How does a small protein grip a helical surface where oily side chains lie among charged ones? The flagellar FliJ protein of Entomospira poses this problem, with a site that mixes leucine, isoleucine and phenylalanine with lysines and glutamates. A binder has to cover the nonpolar groups without stranding the charges away from water or a partner. Ours is a helical minibinder of 76 residues. Every structure and outcome here comes from computation, and none from experiment.

The target sequence is MKQFQFSLEQFLKYRTDMTNSSKSALAGKIGAIQLLEQEIEEGKKRAKQNFLSSRELFNIQDLRQSELYSEFQLEKCDKAKEQIRRLENEKREIQRLYQERLKSQLVLEHLKEKTYQKYLKRERYVTQIRLDDMINSLVHADNDDEAKEVGDQDARIW

The binder starts as DDDDDDDDDDDDDAIRRAQLWILFYLRLARNFVILLLDDVKKKKDGGDTEEEEEELEEILEALDEAIEAVEKLLAQ

Backbone model:
Amino acid sequence: MKQFQFSLEQFLKYRTDMTNSSKSALAGKIGAIQLLEQEIEEGKKRAKQNFLSSRELFNIQDLRQSELYSEFQLEKCDKAKEQIRRLENEKREIQRLYQERLKSQLVLEHLKEKTYQKYLKRERYVTQIRLDDMINSLVHADNDDEAKEVGDQDARIW
Amino acid sequence: DDDDDDDDDDDDDAIRRAQLWILFYLRLARNFVILLLDDVKKKKDGGDTEEEEEELEEILEALDEAIEAVEKLLAQ
């Protein structure tokens, strides 16, 4: 008896939770950047289509409206690119934090594994001692008048 | 005599309208060149795209100069 218990288990849980929090925040930044990239591609598609349609215009007011629309789409894309640059900076900082927290978590996981292996060695050793003691008790009970002692314990160390 | 004065006014109006048409079309073309530059930069990684990018940037600069010149003419 016998159950393995890791003395730093609550610390490991805390570090795992912090790592997972950073991982979720990183995924959020990646998703936000992807949405903005999609908005930029859609805006560029609308601006290209507007240019292609403008080649058939013969009215100067319609041409002016087409030019203003094109500038509006480009301005929206520039603003989205600026947001992406800000999010990329934030993503890099969260990625650094995530890697740091993951390293800290892995240190404790490695320590837990080492401690578990020491526990398994101790359990095998204790079990072997109990078996040797039981066998020795049975031998002594069968040899009541045996005055000679088994002084060499080498076989029992096995 | 008075017809000559009317003809001069009509010529000025037609010139100003042509300058506005040129300005708006130059601005549209400039915006399209910007879209082409974005496409080339996105596909980059090849040396061939680097030459195309340089050519498009030269075209963009020329368009900006032409737009500035037309804007000066219209401001007169």

The binder meets the target with its first helix. At one end of the interface, its Trp21, Phe24 and Tyr25 gather around target Leu63. In the middle, its Leu28 and Phe32 meet target Phe51, and at the far end its Asp38 and Asp39 pair with target lysines. Each new design is made from the best so far, the incumbent, and compared with it.

Is it true that the L35I design and the incumbent bind about equally? Yes, they are predicted to. Isoleucine rests against target Lys44, Ala47, Lys48 and Leu74 just as leucine does, which suggests room for either shape. Among the changes nearby, binder Asn31 gains a hydrogen bond to target Glu71, while binder Ile34 loses touch with target Leu74. The starting design remains the incumbent.

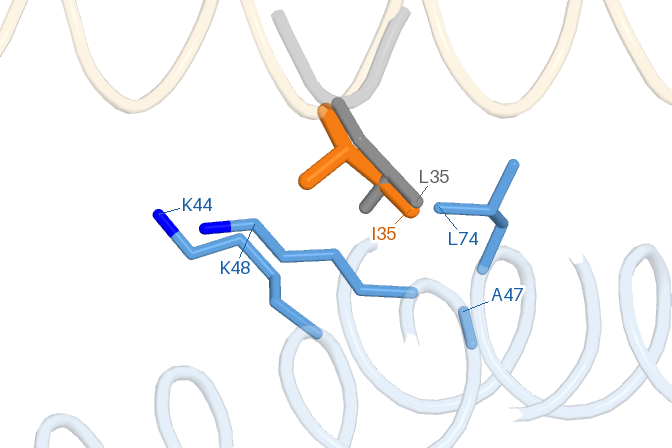
L35I is shown with the old side chain in gray, the new one in orange, and target Lys44, Ala47, Lys48 and Leu74 in blue. In every panel, a dashed line is a polar contact in that particular model; the text follows the consensus of the predictions, so the two can differ.

Consider F32H: does binding drop? Yes, predicted binding drops steeply. Binder Phe32 lies against target Lys48 and Phe51, but with histidine the binder cannot be placed reliably. The smaller, more polar ring is probably a poor partner for a phenyl ring and the carbon stem of a lysine.

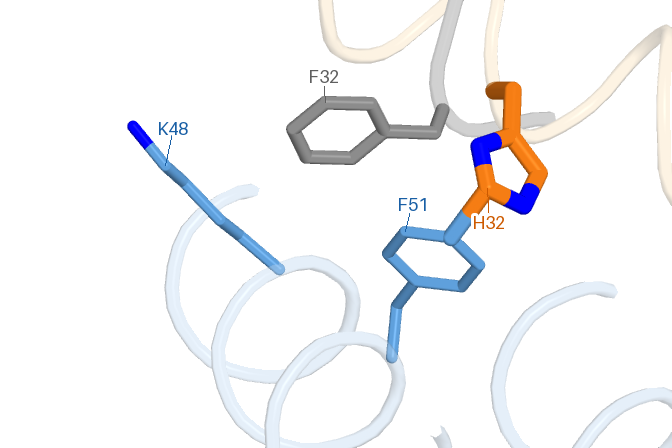
F32H is shown beside target Lys48 and Phe51.

Can R27S be regarded as beneficial? No, it is predicted to be highly detrimental. Binder Arg27 leans on target Glu67, and the serine design finds no convincing position on the target. Serine has neither the reach nor the positive charge of arginine, and either loss could matter beside a glutamate.

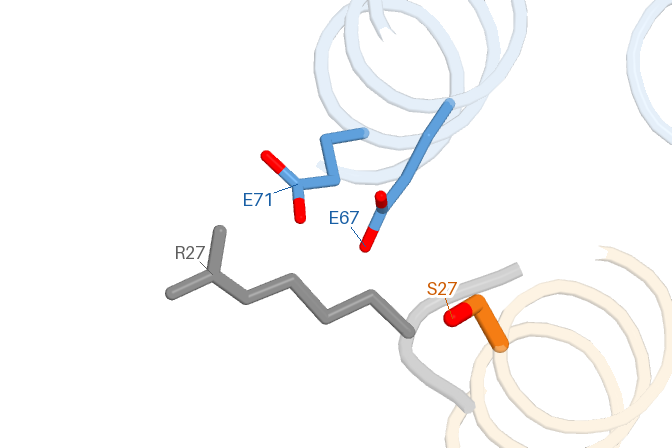
R27S is shown with target Glu67 and Glu71.

Can the N31D design out-bind the incumbent? No, the prediction is a tie, so asparagine stays. Like binder Asn31, the similarly shaped aspartate hydrogen-bonds to target Ser70 and touches Leu74. It also brings a negative charge close to target Glu67 and Glu71, apparently at little net cost.

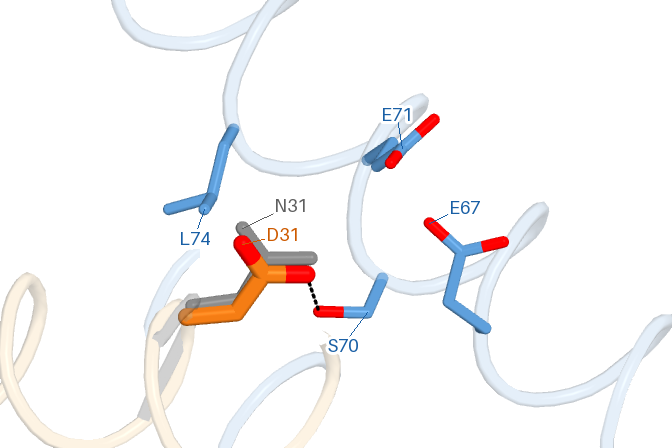
N31D is shown among target Glu67, Ser70, Glu71 and Leu74.

Should L28D be avoided? Yes, computed binding drops. Binder Leu28 sits at the center of the interface, against target Phe51, Leu63, Ser66 and Glu67, and aspartate leaves the arrangement of the complex uncertain. A carboxylate here would presumably have to shed water in a partly oily setting, next to another acid.

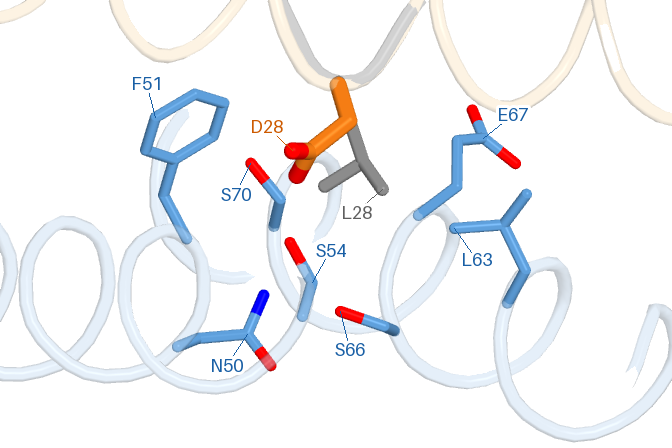
L28D is laid onto the incumbent's pose, near target Phe51, Leu63, Ser66 and Glu67.

How would F24L change the binder's engagement with the target? It is predicted to strengthen it, and this design becomes the incumbent. Leucine keeps the contacts of binder Phe24 with target Ile60, Leu63 and Arg64, and adds Glu67. Further along, binder Asn31 gains a hydrogen bond to target Glu71. The smaller hydrophobic side chain may let the helices settle together more comfortably.

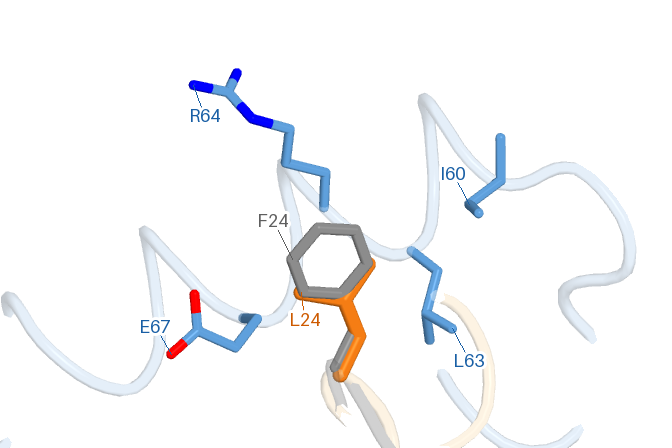
F24L is shown with target Ile60, Leu63, Arg64 and Glu67.

A design carrying both W21I and A29E binds about as well as the incumbent: true or false? False, it is predicted to bind better, and both mutations are carried forward. Binder Ile21 touches target Ile60 and Leu63, as the bulkier tryptophan does, while binder Glu29 lies against target Phe51, which alanine only grazes.

Elsewhere, binder Arg17 now meets target Ile60, binder Leu28 reaches target Ser54, and binder Tyr25 hydrogen-bonds to the backbone of target Leu57. Less bulk at position 21 and more reach at 29 could each help, but arriving together they cannot be credited separately.

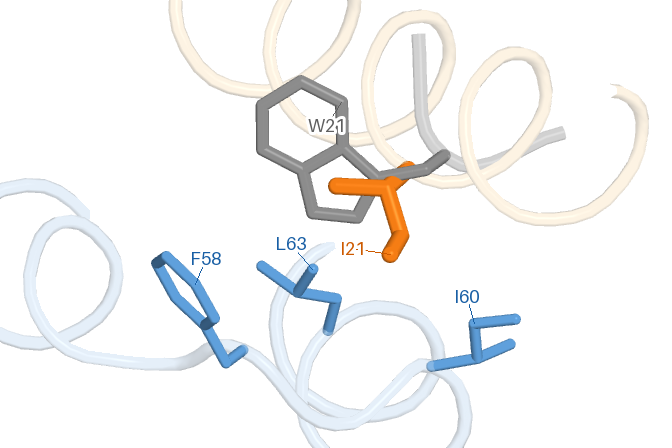
W21I is shown with target Phe58, Ile60 and Leu63.

Now take D39H: does binding fall? Yes, it is predicted to fall a long way. Binder Asp39 forms salt bridges with target Lys44 and Lys48, despite sitting near target Glu41. With histidine, no dependable picture of the complex emerges. A mostly neutral ring is unlikely to replace the attraction between an acid and those lysines.

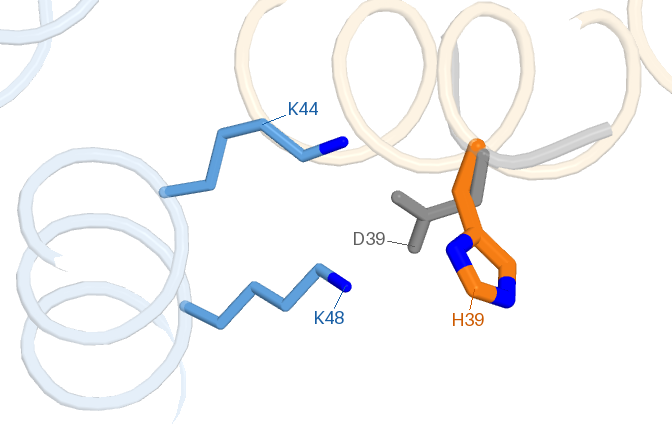
D39H is laid onto the incumbent's pose beside target Lys44 and Lys48.

Does N31Y count as a benefit? No, the modelled effect is severely detrimental. Binder Asn31 hydrogen-bonds to target Ser70 and Glu71 and rests on Leu74, whereas the tyrosine design has no trustworthy placement. Since aspartate is tolerated here, the likely difficulty is fitting a large ring where a short polar group sits.

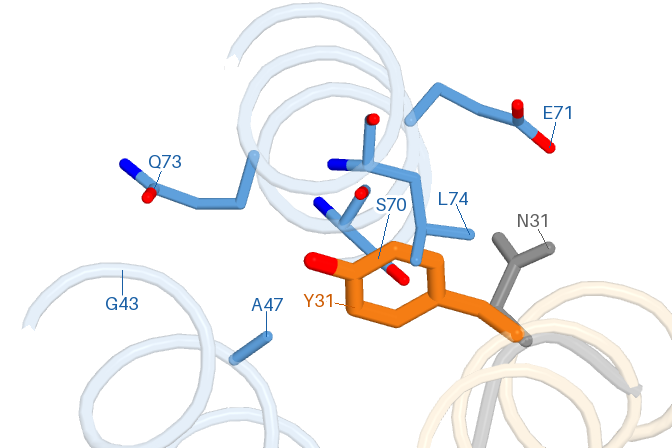
N31Y is laid onto the incumbent's pose, near target Ala47, Ser70, Glu71 and Leu74.

Can the D39Y design bind more tightly than the incumbent? No, it is predicted to fall far short. Tyrosine cannot reproduce the salt bridges from binder Asp39 to target Lys44 and Lys48, and the binder's position becomes uncertain. As with histidine, lost charge is a plausible cause, though added bulk may contribute.

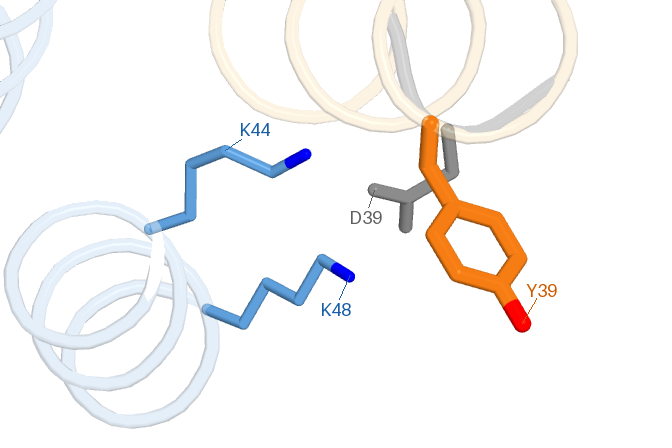
D39Y is laid onto the incumbent's pose beside target Lys44 and Lys48.

Is Y25D a mutation to avoid? Yes, expected binding drops sharply. Binder Tyr25 covers target Leu63 and hydrogen-bonds to the backbone of target Leu57. Aspartate loses that bond and scarcely reaches Leu63, and the binder shifts on the target. It seems too short for the job, and a carboxylate has no hydrogen to donate to a backbone carbonyl.

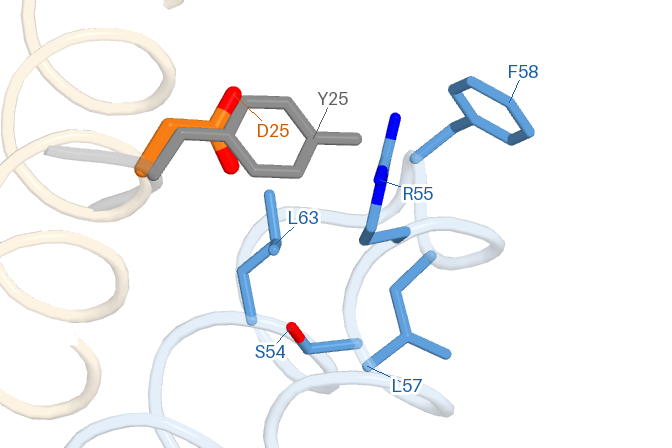
Y25D is shown with target Ser54, Arg55, Leu57, Phe58 and Leu63.

What would R17M and D39Y together do to engagement? They are predicted to weaken it greatly. In the incumbent, binder Arg17 touches target Ile60 and binder Asp39 pairs with target Lys44 and Lys48. The new design cannot be positioned with any assurance. D39Y alone already causes a large loss, so we learn little about methionine at position 17.

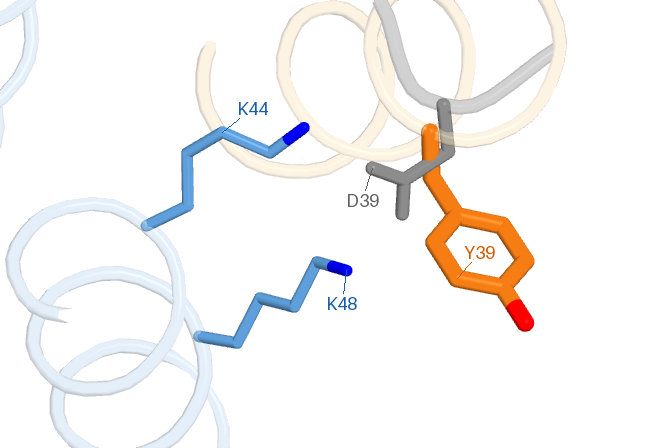
D39Y, from the design that also carries R17M, is laid onto the incumbent's pose beside target Lys44 and Lys48.

Is it true that the Y25R design and the incumbent are evenly matched? No, the new design is predicted to bind better, and it takes over as incumbent. Arginine preserves tyrosine's contact with target Leu63 and its hydrogen bond to the Leu57 backbone, and also bonds to the backbone of target Ser54, although binder Leu28 loses touch with that serine. Set beside tyrosine and aspartate, this suggests that the position rewards a long side chain tipped with hydrogen-bond donors.

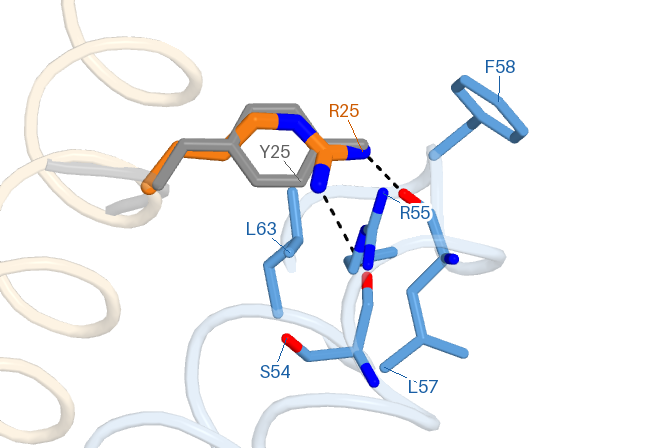
Y25R is shown with target Ser54, Arg55, Leu57, Phe58 and Leu63.

Turn to D64S: does binding drop? No, predicted binding holds steady. Position 64 is on the binder's second helix, where neither side chain keeps up contact with the target. Binder Arg30 gains a salt bridge with target Glu71 and binder Leu28 regains target Ser54, but these additions bring no clear advantage, and the incumbent stands.

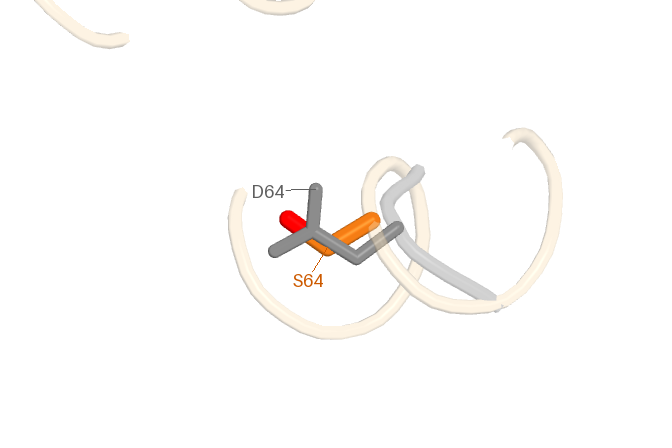
D64S is shown with no target residue near enough to be drawn.

Can R27Q be considered helpful? No, it is predicted to do great harm. Where binder Arg27 lies along target Glu67, glutamine gives no reliable bound arrangement. It is longer than serine yet also fares badly, which points to arginine's charge or its full length, even though the modelled contact is packing and not a salt bridge.

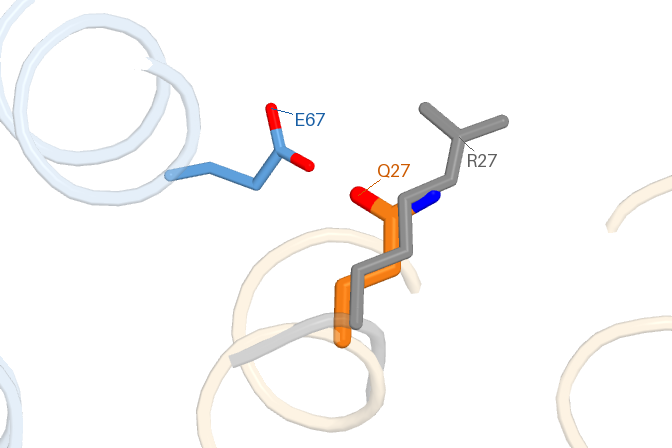
R27Q is laid onto the incumbent's pose beside target Glu67.

Could the K42A design out-bind the incumbent? No, the two tie in the prediction, and lysine stays. Binder Lys42 forms a salt bridge with target Glu41 but also sits near the positive charge of target Lys44. Alanine makes no lasting contact, and binder Asp38 loses its bridge to target Lys44. Removing attraction and repulsion together may roughly cancel out.

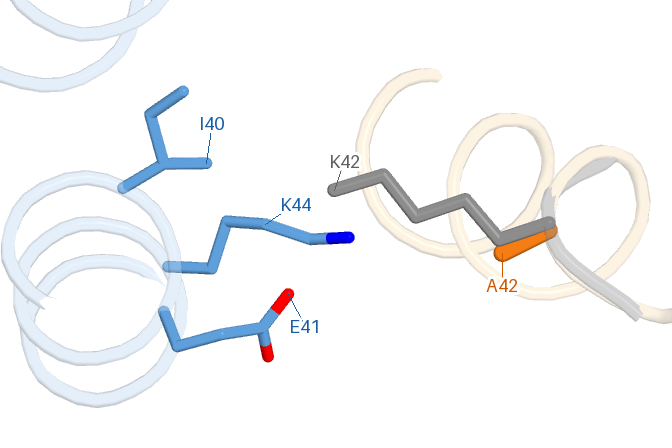
K42A is shown with target Ile40, Glu41 and Lys44.

Should we steer clear of L20T? Not necessarily, as it is predicted to be neutral, though it is not carried forward. Binder Leu20 touches target Ile60, and so does threonine. This spot near the edge of the interface appears to accept a smaller, more polar side chain.

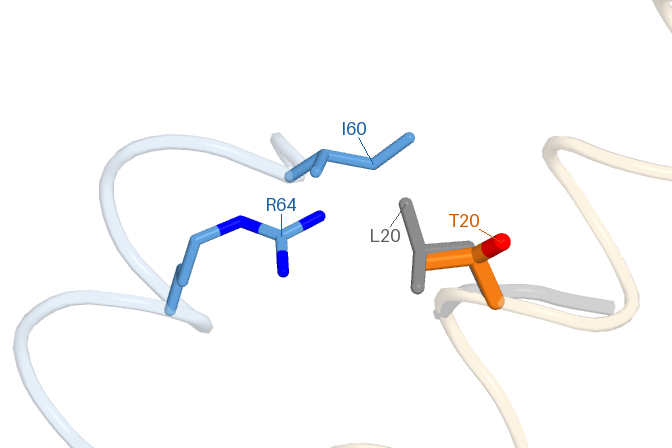
L20T is shown with target Ile60 and Arg64.

How would L35I change engagement in the present incumbent? It leaves predicted engagement about the same, and leucine is retained. Both isomers again lie against target Lys44, Ala47, Lys48 and Leu74, so the tolerance seen earlier survives the mutations elsewhere on the helix.

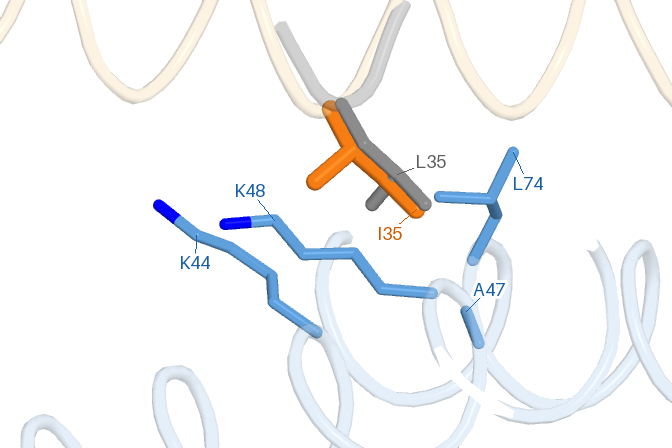
L35I is shown among target Lys44, Ala47, Lys48 and Leu74.

The N31P design binds about as well as the incumbent: true or false? False, it is predicted to bind far worse. Proline touches target Ser70 but gives up asparagine's hydrogen bonds to target Ser70 and Glu71 and its contact with Leu74. Binder Leu24 also parts from target Glu67, and binder Leu35 from target Ala47. Proline lacks the backbone NH that a helix relies on, so a distorted helix could explain losses on both sides of it.

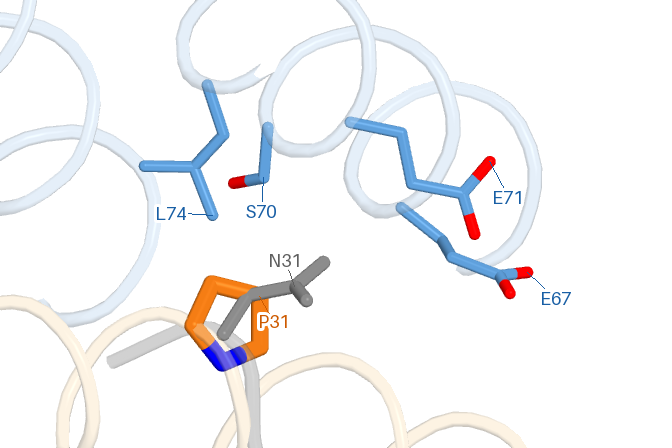
N31P is shown with target Glu67, Ser70, Glu71 and Leu74.

The best design overall therefore carries W21I, F24L, Y25R and A29E. It is predicted to bind far better than the starting design, with moderate confidence in the modelled interface.

Its sequence is DDDDDDDDDDDDDAIRRAQLIILLRLRLERNFVILLLDDVKKKKDGGDTEEEEEELEEILEALDEAIEAVEKLLAQ

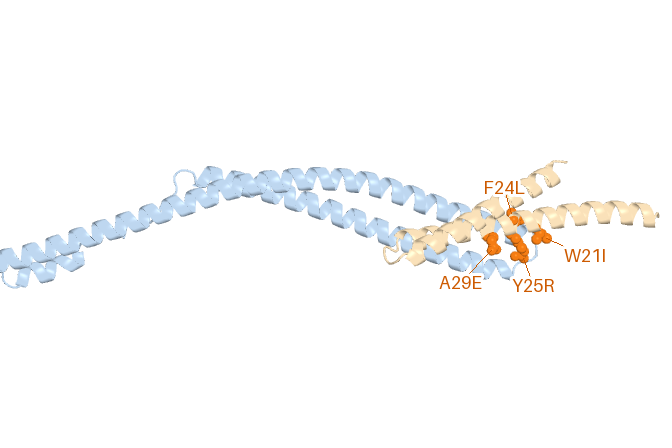
The whole final complex is shown with the target in pale blue, the binder in pale orange, and the side chains changed from the start as orange spheres.

What, then, does this target want? The predictions favor a helix with a hydrophobic stripe, in which binder positions 21 and 24 cover the patch around target Leu63, positions 28 and 32 meet target Phe51, and position 35 lies against target Ala47 and Leu74. On the binder, leucine is preferred to phenylalanine at 24, leucine and isoleucine serve equally at 35, and Ile21 and Glu29 are supported only as a pair.

Around that stripe, the predictions favor well-matched polar groups. These are a long hydrogen-bond donor such as arginine at 25 for the backbone of target Ser54 and Leu57, arginine at 27 beside target Glu67, a short polar side chain at 31 for target Ser70, and aspartate at 39 for target Lys44 and Lys48. Binder positions 20, 42 and 64 tolerate the substitutions tried. The changes to avoid, by these predictions, are aspartate at 25 or 28, a shorter neutral residue at 27, tyrosine or proline at 31, histidine at 32, and a ring in place of the acid at 39.